Reshaping a minibinder against a ricin B lectin domain

The starting design is a 77-residue minibinder that lays three strands and a loop against a ricin B lectin domain-containing protein from Streptomyces.

Target sequence: MRTSPTLPVAAAFLTAALALSSASPAQAASALRHKNVRSGYCLGMTSGHTTVSLISCRSNRTAWKAYAGTRVGGRTYYKLKNPASGVCLGVWHSSGAGGAGLAWGHCISTRDHSQLWRLKYIGRSSTYQIVNGHSGLCAGTRGSSTARNTPVVQGHCTTVTGSTRLWKKLSG

Starting binder sequence: MAKVLKLSEEVKKELKEAIKKNRAVTVKIDGKEYSFEPAKSAAKSNGGVRKGYNPEENKKALAVLFDDGEVMVIVEE

In silico complex, binder last:
């Protein structure tokens, strides 16, 4: 009767187990708040409405959790979900138009790029644009207003210091 | 598209109390009844989201209590 040498079976199982255990965990899924640099308020769900506006950064209406990373045109975009309500950030009627308001709604398929977002950092700074996956436009305030409760809309992306289309990260 | 229902102050009070106590509640909004169920786990009961249902229209709803004390009802279409 031939017997196998003892050499490979235990090593193969241990190697397979170590390979599985060596997989890096996915990045921690933590919510972020997006502080508008010019106004000091955060991107948030408007009270009593499906719109998105400048809200106090302390409210859980301003927390957004990125998930469902999706390739669009060679760049990765994410769904942004508000954990308190389970809704996703999008654009009113999935519009591609400049001036269209940001809105929140039920989270939909990533095939609809209007609820996909990318943070595009300005050089090596902590400041970024929030770019919509459908329109390619950037989140900013209507009429460049800095007042609390100002609607957030999409418009042409800019890196001009002092624009209301520039944002900074706050931990959620 | 989500739709936010307009709530009377009385309905807001009833929903806030039911969510805080994690109890079932039925409220009338714009002439229609919505029944919200308690959260089924301890972790979810600490959150402000409750599933609801309108049997007349066979439609699901969510009630959400935010940390600033605001409550909203959202119809999922």
């Amino acid at each position: 009767m031939r017997t196998s040498p003892t050499l490979p079976v235990a090593a193969a199982f241990l190697t397979a187990a170590l390979a599985l255990s060596s997989a890096s965990p996915a990045q921690a899924a933590s919510a972020l708040r997006h502080k508008n640099v010019r106004s000091g308020y955060c991107l948030g769900m408007t009270s009593g409405h499906t719109t998105v506006s400048l809200i106090s950064c302390r409210s859980n209406r301003t927390a957004w959790k990125a998930y469902a990373g999706t390739r669009v045109g060679g760049r990765t975009y994410y769904k942004l979900k508000n954990p308190a309500s389970g809704v996703c950030l999008g654009v009113w009627h999935s519009s591609g138009a400049g001036g269209a308001g940001l809105a929140w709604g039920h989270c939909i398929s990533t095939r609809d790029h209007s609820q996909l977002w990318r943070l595009k950092y300005i050089g090596r700074s902590s400041t970024y644009q929030i770019v919509n996956g459908h329109s390619g436009l950037c989140a900013g305030t209507r009429g460049s207003s800095t007042a609390r409760n100002t609607p957030v809309v999409q418009g042409h992306c800019t890196t001009v210091t002092g624009s209301t289309r520039l944002w900074k990260k706050l931990s959620g | 598209m989500a739709k936010v229902l307009k709530l009377s102050e009385e309905v807001k009070k009833e929903l806030k109390e039911a969510i805080k106590k994690n109890r079932a509640v039925t409220v009338k909004i714009d002439g229609k009844e919505y029944s919200f169920e308690p959260a089924k786990s301890a972790a979810k009961s600490n959150g402000g989201v409750r599933k609801g249902y309108n049997p007349e229209e066979n439609k699901k709803a969510l009630a959400v209590l935010f940390d600033d004390g605001e409550v909203m009802v959202i119809v999922e279409e």

On the binder's first strand, A2 rests on target G105 and H106, and V4 on target G48, H49 and W104. The fifth strand sets V64 and F66 against a patch that includes target S85, and the following loop reaches target S59, N60 and R61. The sixth strand carries E70, M72, I74 and E76 past target S47, W104 and H106.

Every structure and outcome here comes from computation, and none from measurement. Each mutant makes one swap in the template, meaning the best design so far, and is compared with it. Swaps are always in the binder.

Binder F66, on the fifth strand, nestles among target M45, N60, R61, A84 and S85. Does F66Y weaken binding? Yes, the prediction is much weaker binding. The mutant finds no reliable placement on the target, so there are no contacts to explain why one added hydroxyl costs so much in this template.

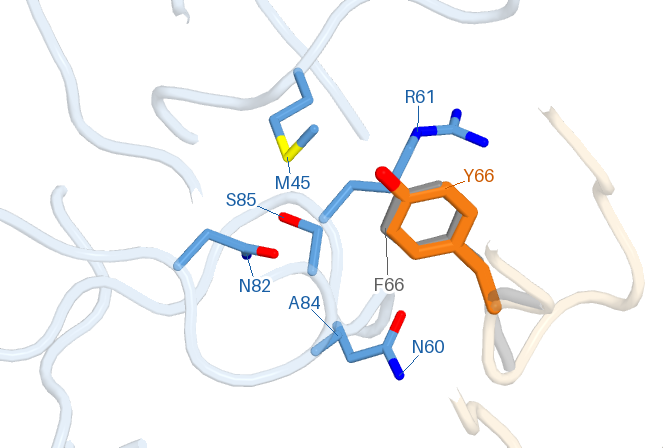
F66Y laid onto the template's pose near target M45, N60, R61 and A84, with the old side chain gray, the new one orange and the target's residues blue. In every panel, a dashed line is a polar contact in that particular model; the discussion ignores those that don't recur across predictions.

Binder D67, in the loop, touches target S59 and N60 and makes two hydrogen bonds with N60, each involving backbone. How does D67E alter the interaction? It is predicted to be diminished. Glutamate still touches N60 but loses both bonds and S59, while binder V4 and F66 lose some packing. The charge is the same, so the extra length is the likely trouble.

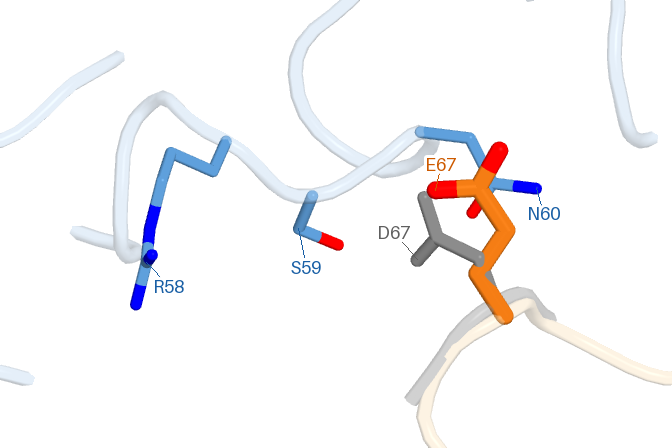
D67E beside target R58, S59 and N60.

Binder E70, on the sixth strand, lies against target S47 and hydrogen bonds to it and to the backbone of G48. Does E70F show enhanced affinity over the template? No, predicted affinity falls steeply, and no dependable pose emerges. A phenyl ring cannot make those bonds and may fit this polar spot poorly.

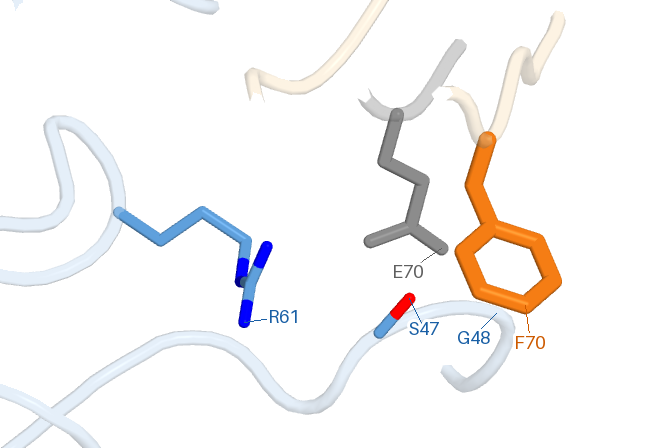
E70F beside target S47, G48 and R61.

Back at binder D67, with its hold on target S59 and N60, is D67V a stronger binder, a weaker binder or no change? A weaker binder, by prediction. Valine only touches N60, and the pose shifts: binder F66 trades target A84 for W104, and V4 leaves G48 and W104. A branched, nonpolar side chain seems ill suited to this loop.

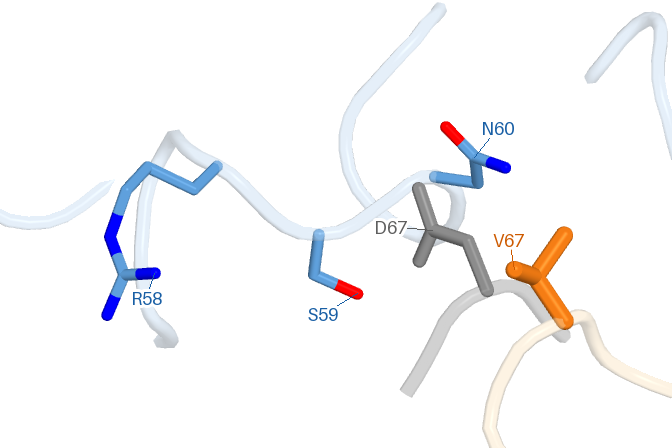
D67V beside target R58, S59 and N60.

Binder K60, on the fifth strand, has no lasting contact with the target. Does K60N weaken binding? Yes, in the model it does. Asparagine makes no lasting contact either, but binder V4 loses target G48 and F66 loses S85. The effect appears indirect, and its cause is unclear.

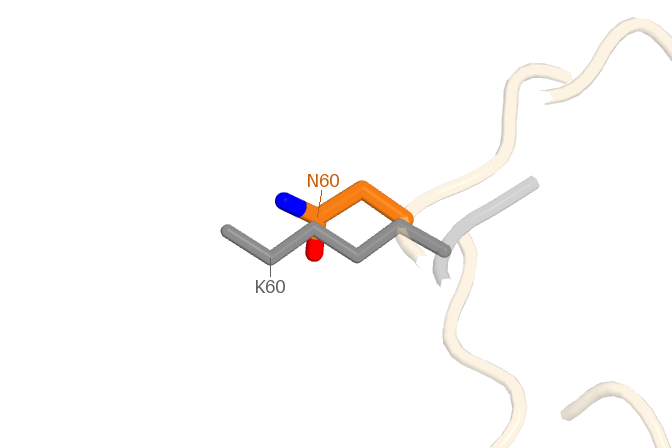
K60N, with no target residue near enough to draw.

Binder D68, in the loop, forms a salt bridge with target R61. What does D68Y do to the interaction? It is predicted to be greatly diminished, with no trustworthy pose. Tyrosine removes the charge that pairs with the arginine and adds bulk, and either could be responsible.

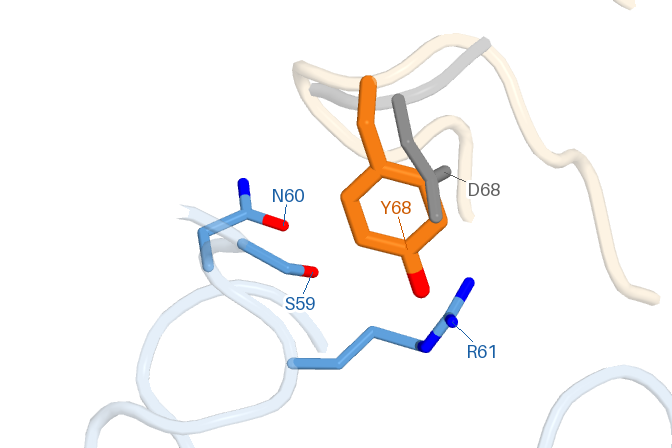
D68Y laid onto the template's pose near target S59, N60 and R61.

Binder M72, on the sixth strand, leans on target S47 and W104. Does M72D show enhanced affinity over the template? Yes, predicted affinity is enhanced. Aspartate still touches W104, and adds a hydrogen bond to the backbone of target G48 and a salt bridge with R61, although binder E70 lets go of S47. A carboxylate probably suits these polar neighbors better than methionine does. This mutant becomes the template.

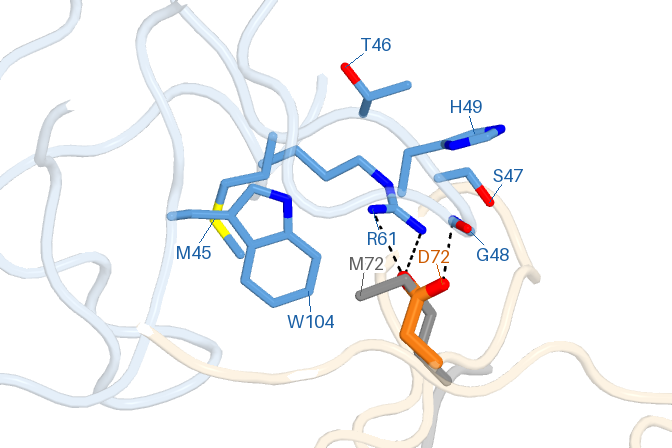
M72D among target S47, G48, R61 and W104.

In the new template, binder F66 still sits among target M45, N60, R61, A84 and S85. Is F66Y here a stronger binder, a weaker binder or no change? A much stronger binder, the model predicts. Tyrosine keeps all those neighbors except S85. Binder D68 gains a hydrogen bond to target S59 and E70 returns to S47, while D72 gives up R61 and W104.

The same swap fared badly beside M72, so its value depends on the aspartate at 72. The hydroxyl has no evident bonding partner, and the gain may come from the way the neighboring residues resettle. The template now carries M72D and F66Y.

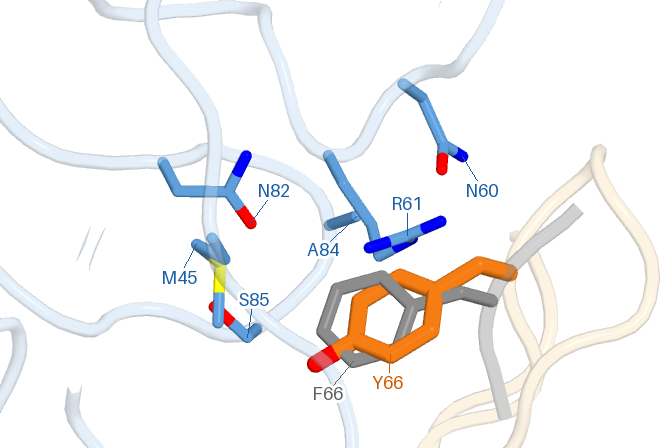
F66Y among target M45, N60, R61 and A84.

Binder D67 still touches target S59 and hydrogen bonds to N60. Does D67A weaken binding? Yes, predicted binding drops sharply, and the mutant has no settled position. Alanine lacks a polar group, which may be needed to hold the loop against N60.

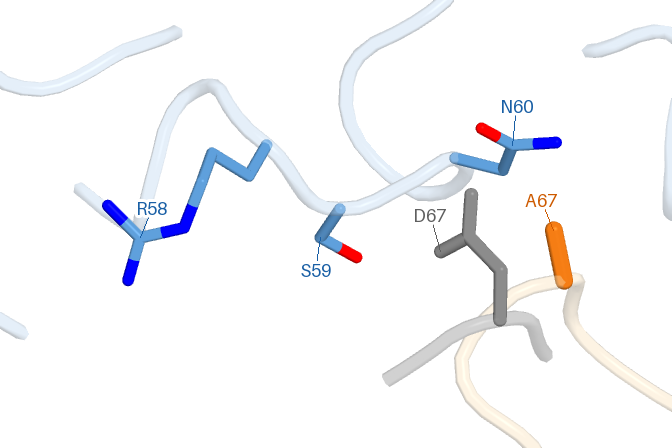
D67A beside target R58, S59 and N60.

Binder E70 now simply rests on target S47. How does E70D alter the interaction? The model has it greatly diminished, with no credible pose. The charge is retained, which suggests that glutamate's reach matters, though its modest contact hardly explains so large a loss.

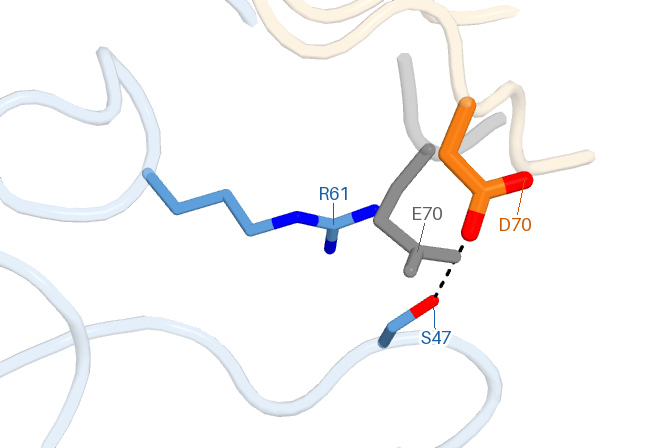
E70D beside target S47 and R61.

Binder K6, in a loop after the first strand, hydrogen bonds to target H49 in this template. Does K6H show enhanced affinity? No, predicted affinity is comparable. Histidine makes no persistent contact, so the lysine's bond seems dispensable. The template keeps K6.

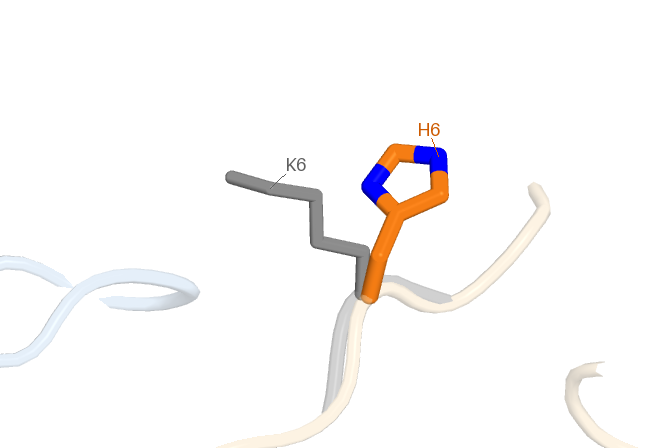
K6H, with the old binder laid onto the new pose and no target residue near enough to draw.

Binder V4, on the first strand, fits against target G48, H49, T50 and W104. Is V4Q a stronger binder, a weaker binder or no change? A far weaker binder, as computed, and one that cannot be placed with confidence. Glutamine is longer and polar, and probably cannot copy valine's compact fit beside the tryptophan.

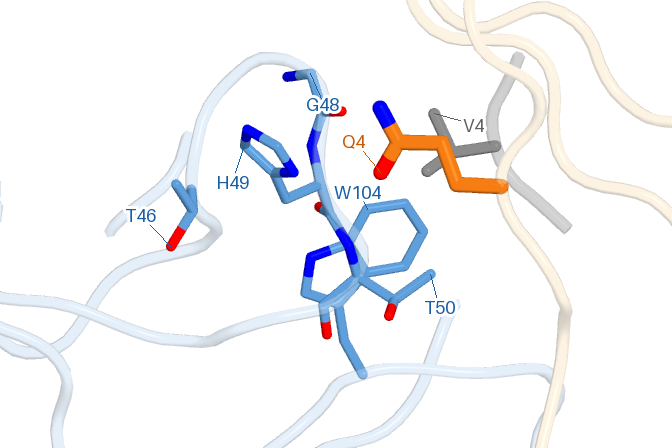
V4Q among target G48, H49, T50 and W104.

With binder D67 touching target S59 and bonded to N60, does D67E weaken binding in the present template? Yes, and the predicted loss is large. This time glutamate keeps both hydrogen bonds with N60 and loses only S59. The contacts explain little, but extra length is unfavorable in both settings.

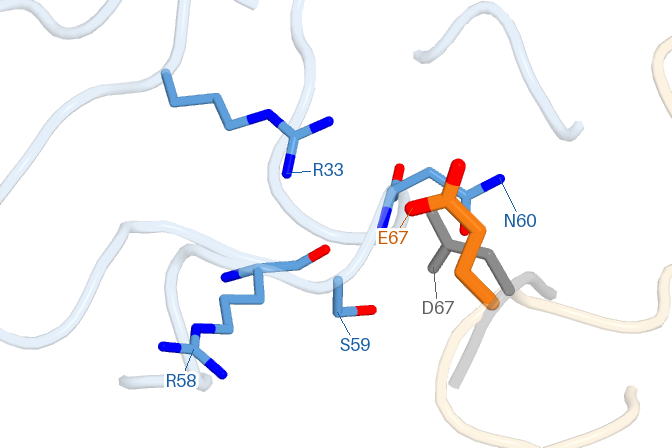
D67E near target R33, R58, S59 and N60.

Returning to binder E70, which rests on target S47, what does E70H do to the interaction? It is predicted to be much diminished. Histidine keeps S47 and even touches and hydrogen bonds to target R61, so added contacts are no guarantee of a better design. With the other swaps at 70, this suggests that both glutamate's length and its charge count.

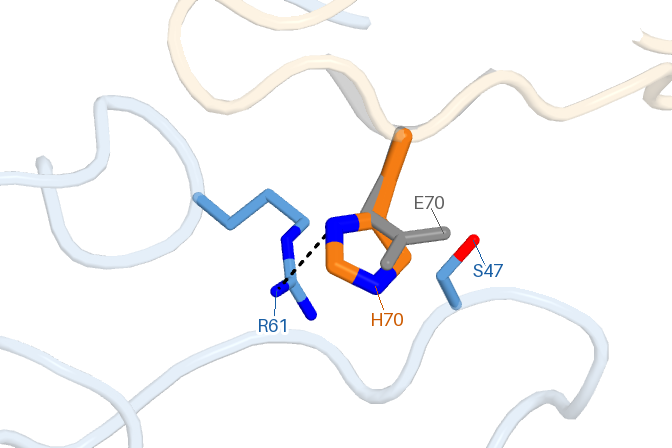
E70H beside target S47 and R61.

At binder D67, next to target S59 and bonded to N60, does D67S show enhanced affinity over the template? No, the two are comparable in the prediction. Serine loses S59 but keeps both hydrogen bonds with N60 and adds another. Since glutamate, valine and alanine all do worse, being short and polar seems to matter more here than charge or touching S59. The template keeps D67.

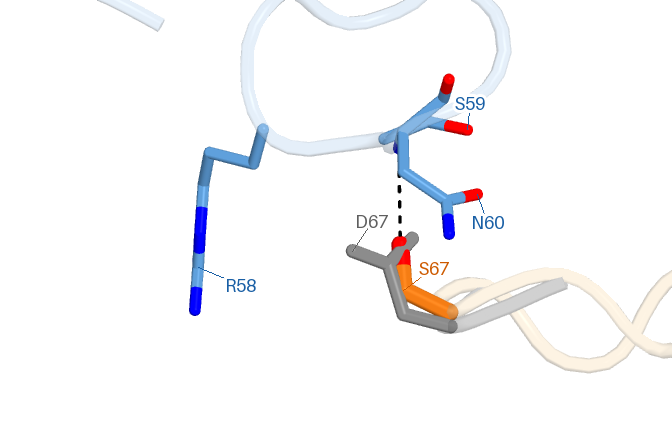
D67S beside target R58, S59 and N60.

The best design overall is the start plus M72D and F66Y. It has a confidently modelled interface and is predicted to bind far better than the start.

Final binder sequence: MAKVLKLSEEVKKELKEAIKKNRAVTVKIDGKEYSFEPAKSAAKSNGGVRKGYNPEENKKALAVLYDDGEVDVIVEE

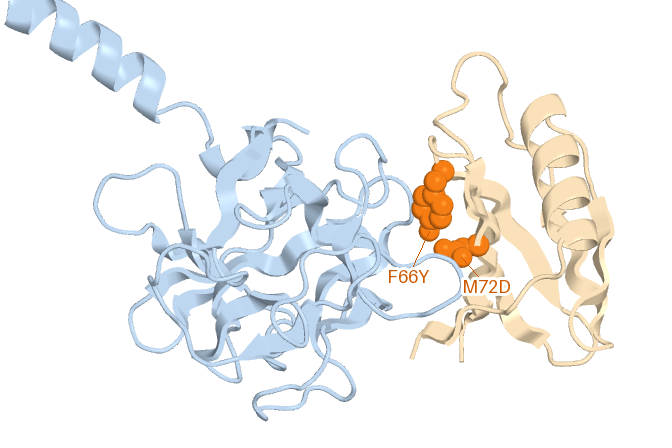
The whole final complex, with the target pale blue, the binder pale orange and the side chains changed from the start as orange spheres.

For this target, the predictions favor tyrosine at binder position 66, against target M45, N60, R61 and A84, provided that position 72 is aspartate, which ends up hydrogen bonded to target S47 and G48. They favor a short polar residue at 67 for target N60, aspartate at 68 for target S59 and R61, and glutamate at 70 beside target S47. Compact, nonpolar valine suits position 4 next to target W104. Binder A2, V64 and I74 add packing but are untested, and position 6 accepts lysine or histidine.

The predictions argue against a longer or nonpolar residue at 67, tyrosine at 68, a ring or a shorter acid at 70, glutamine at 4, and asparagine at 60, even though that position makes no steady contact. They also warn against judging a swap in only one template, since tyrosine at 66 is disfavored with methionine at 72 and favored with aspartate.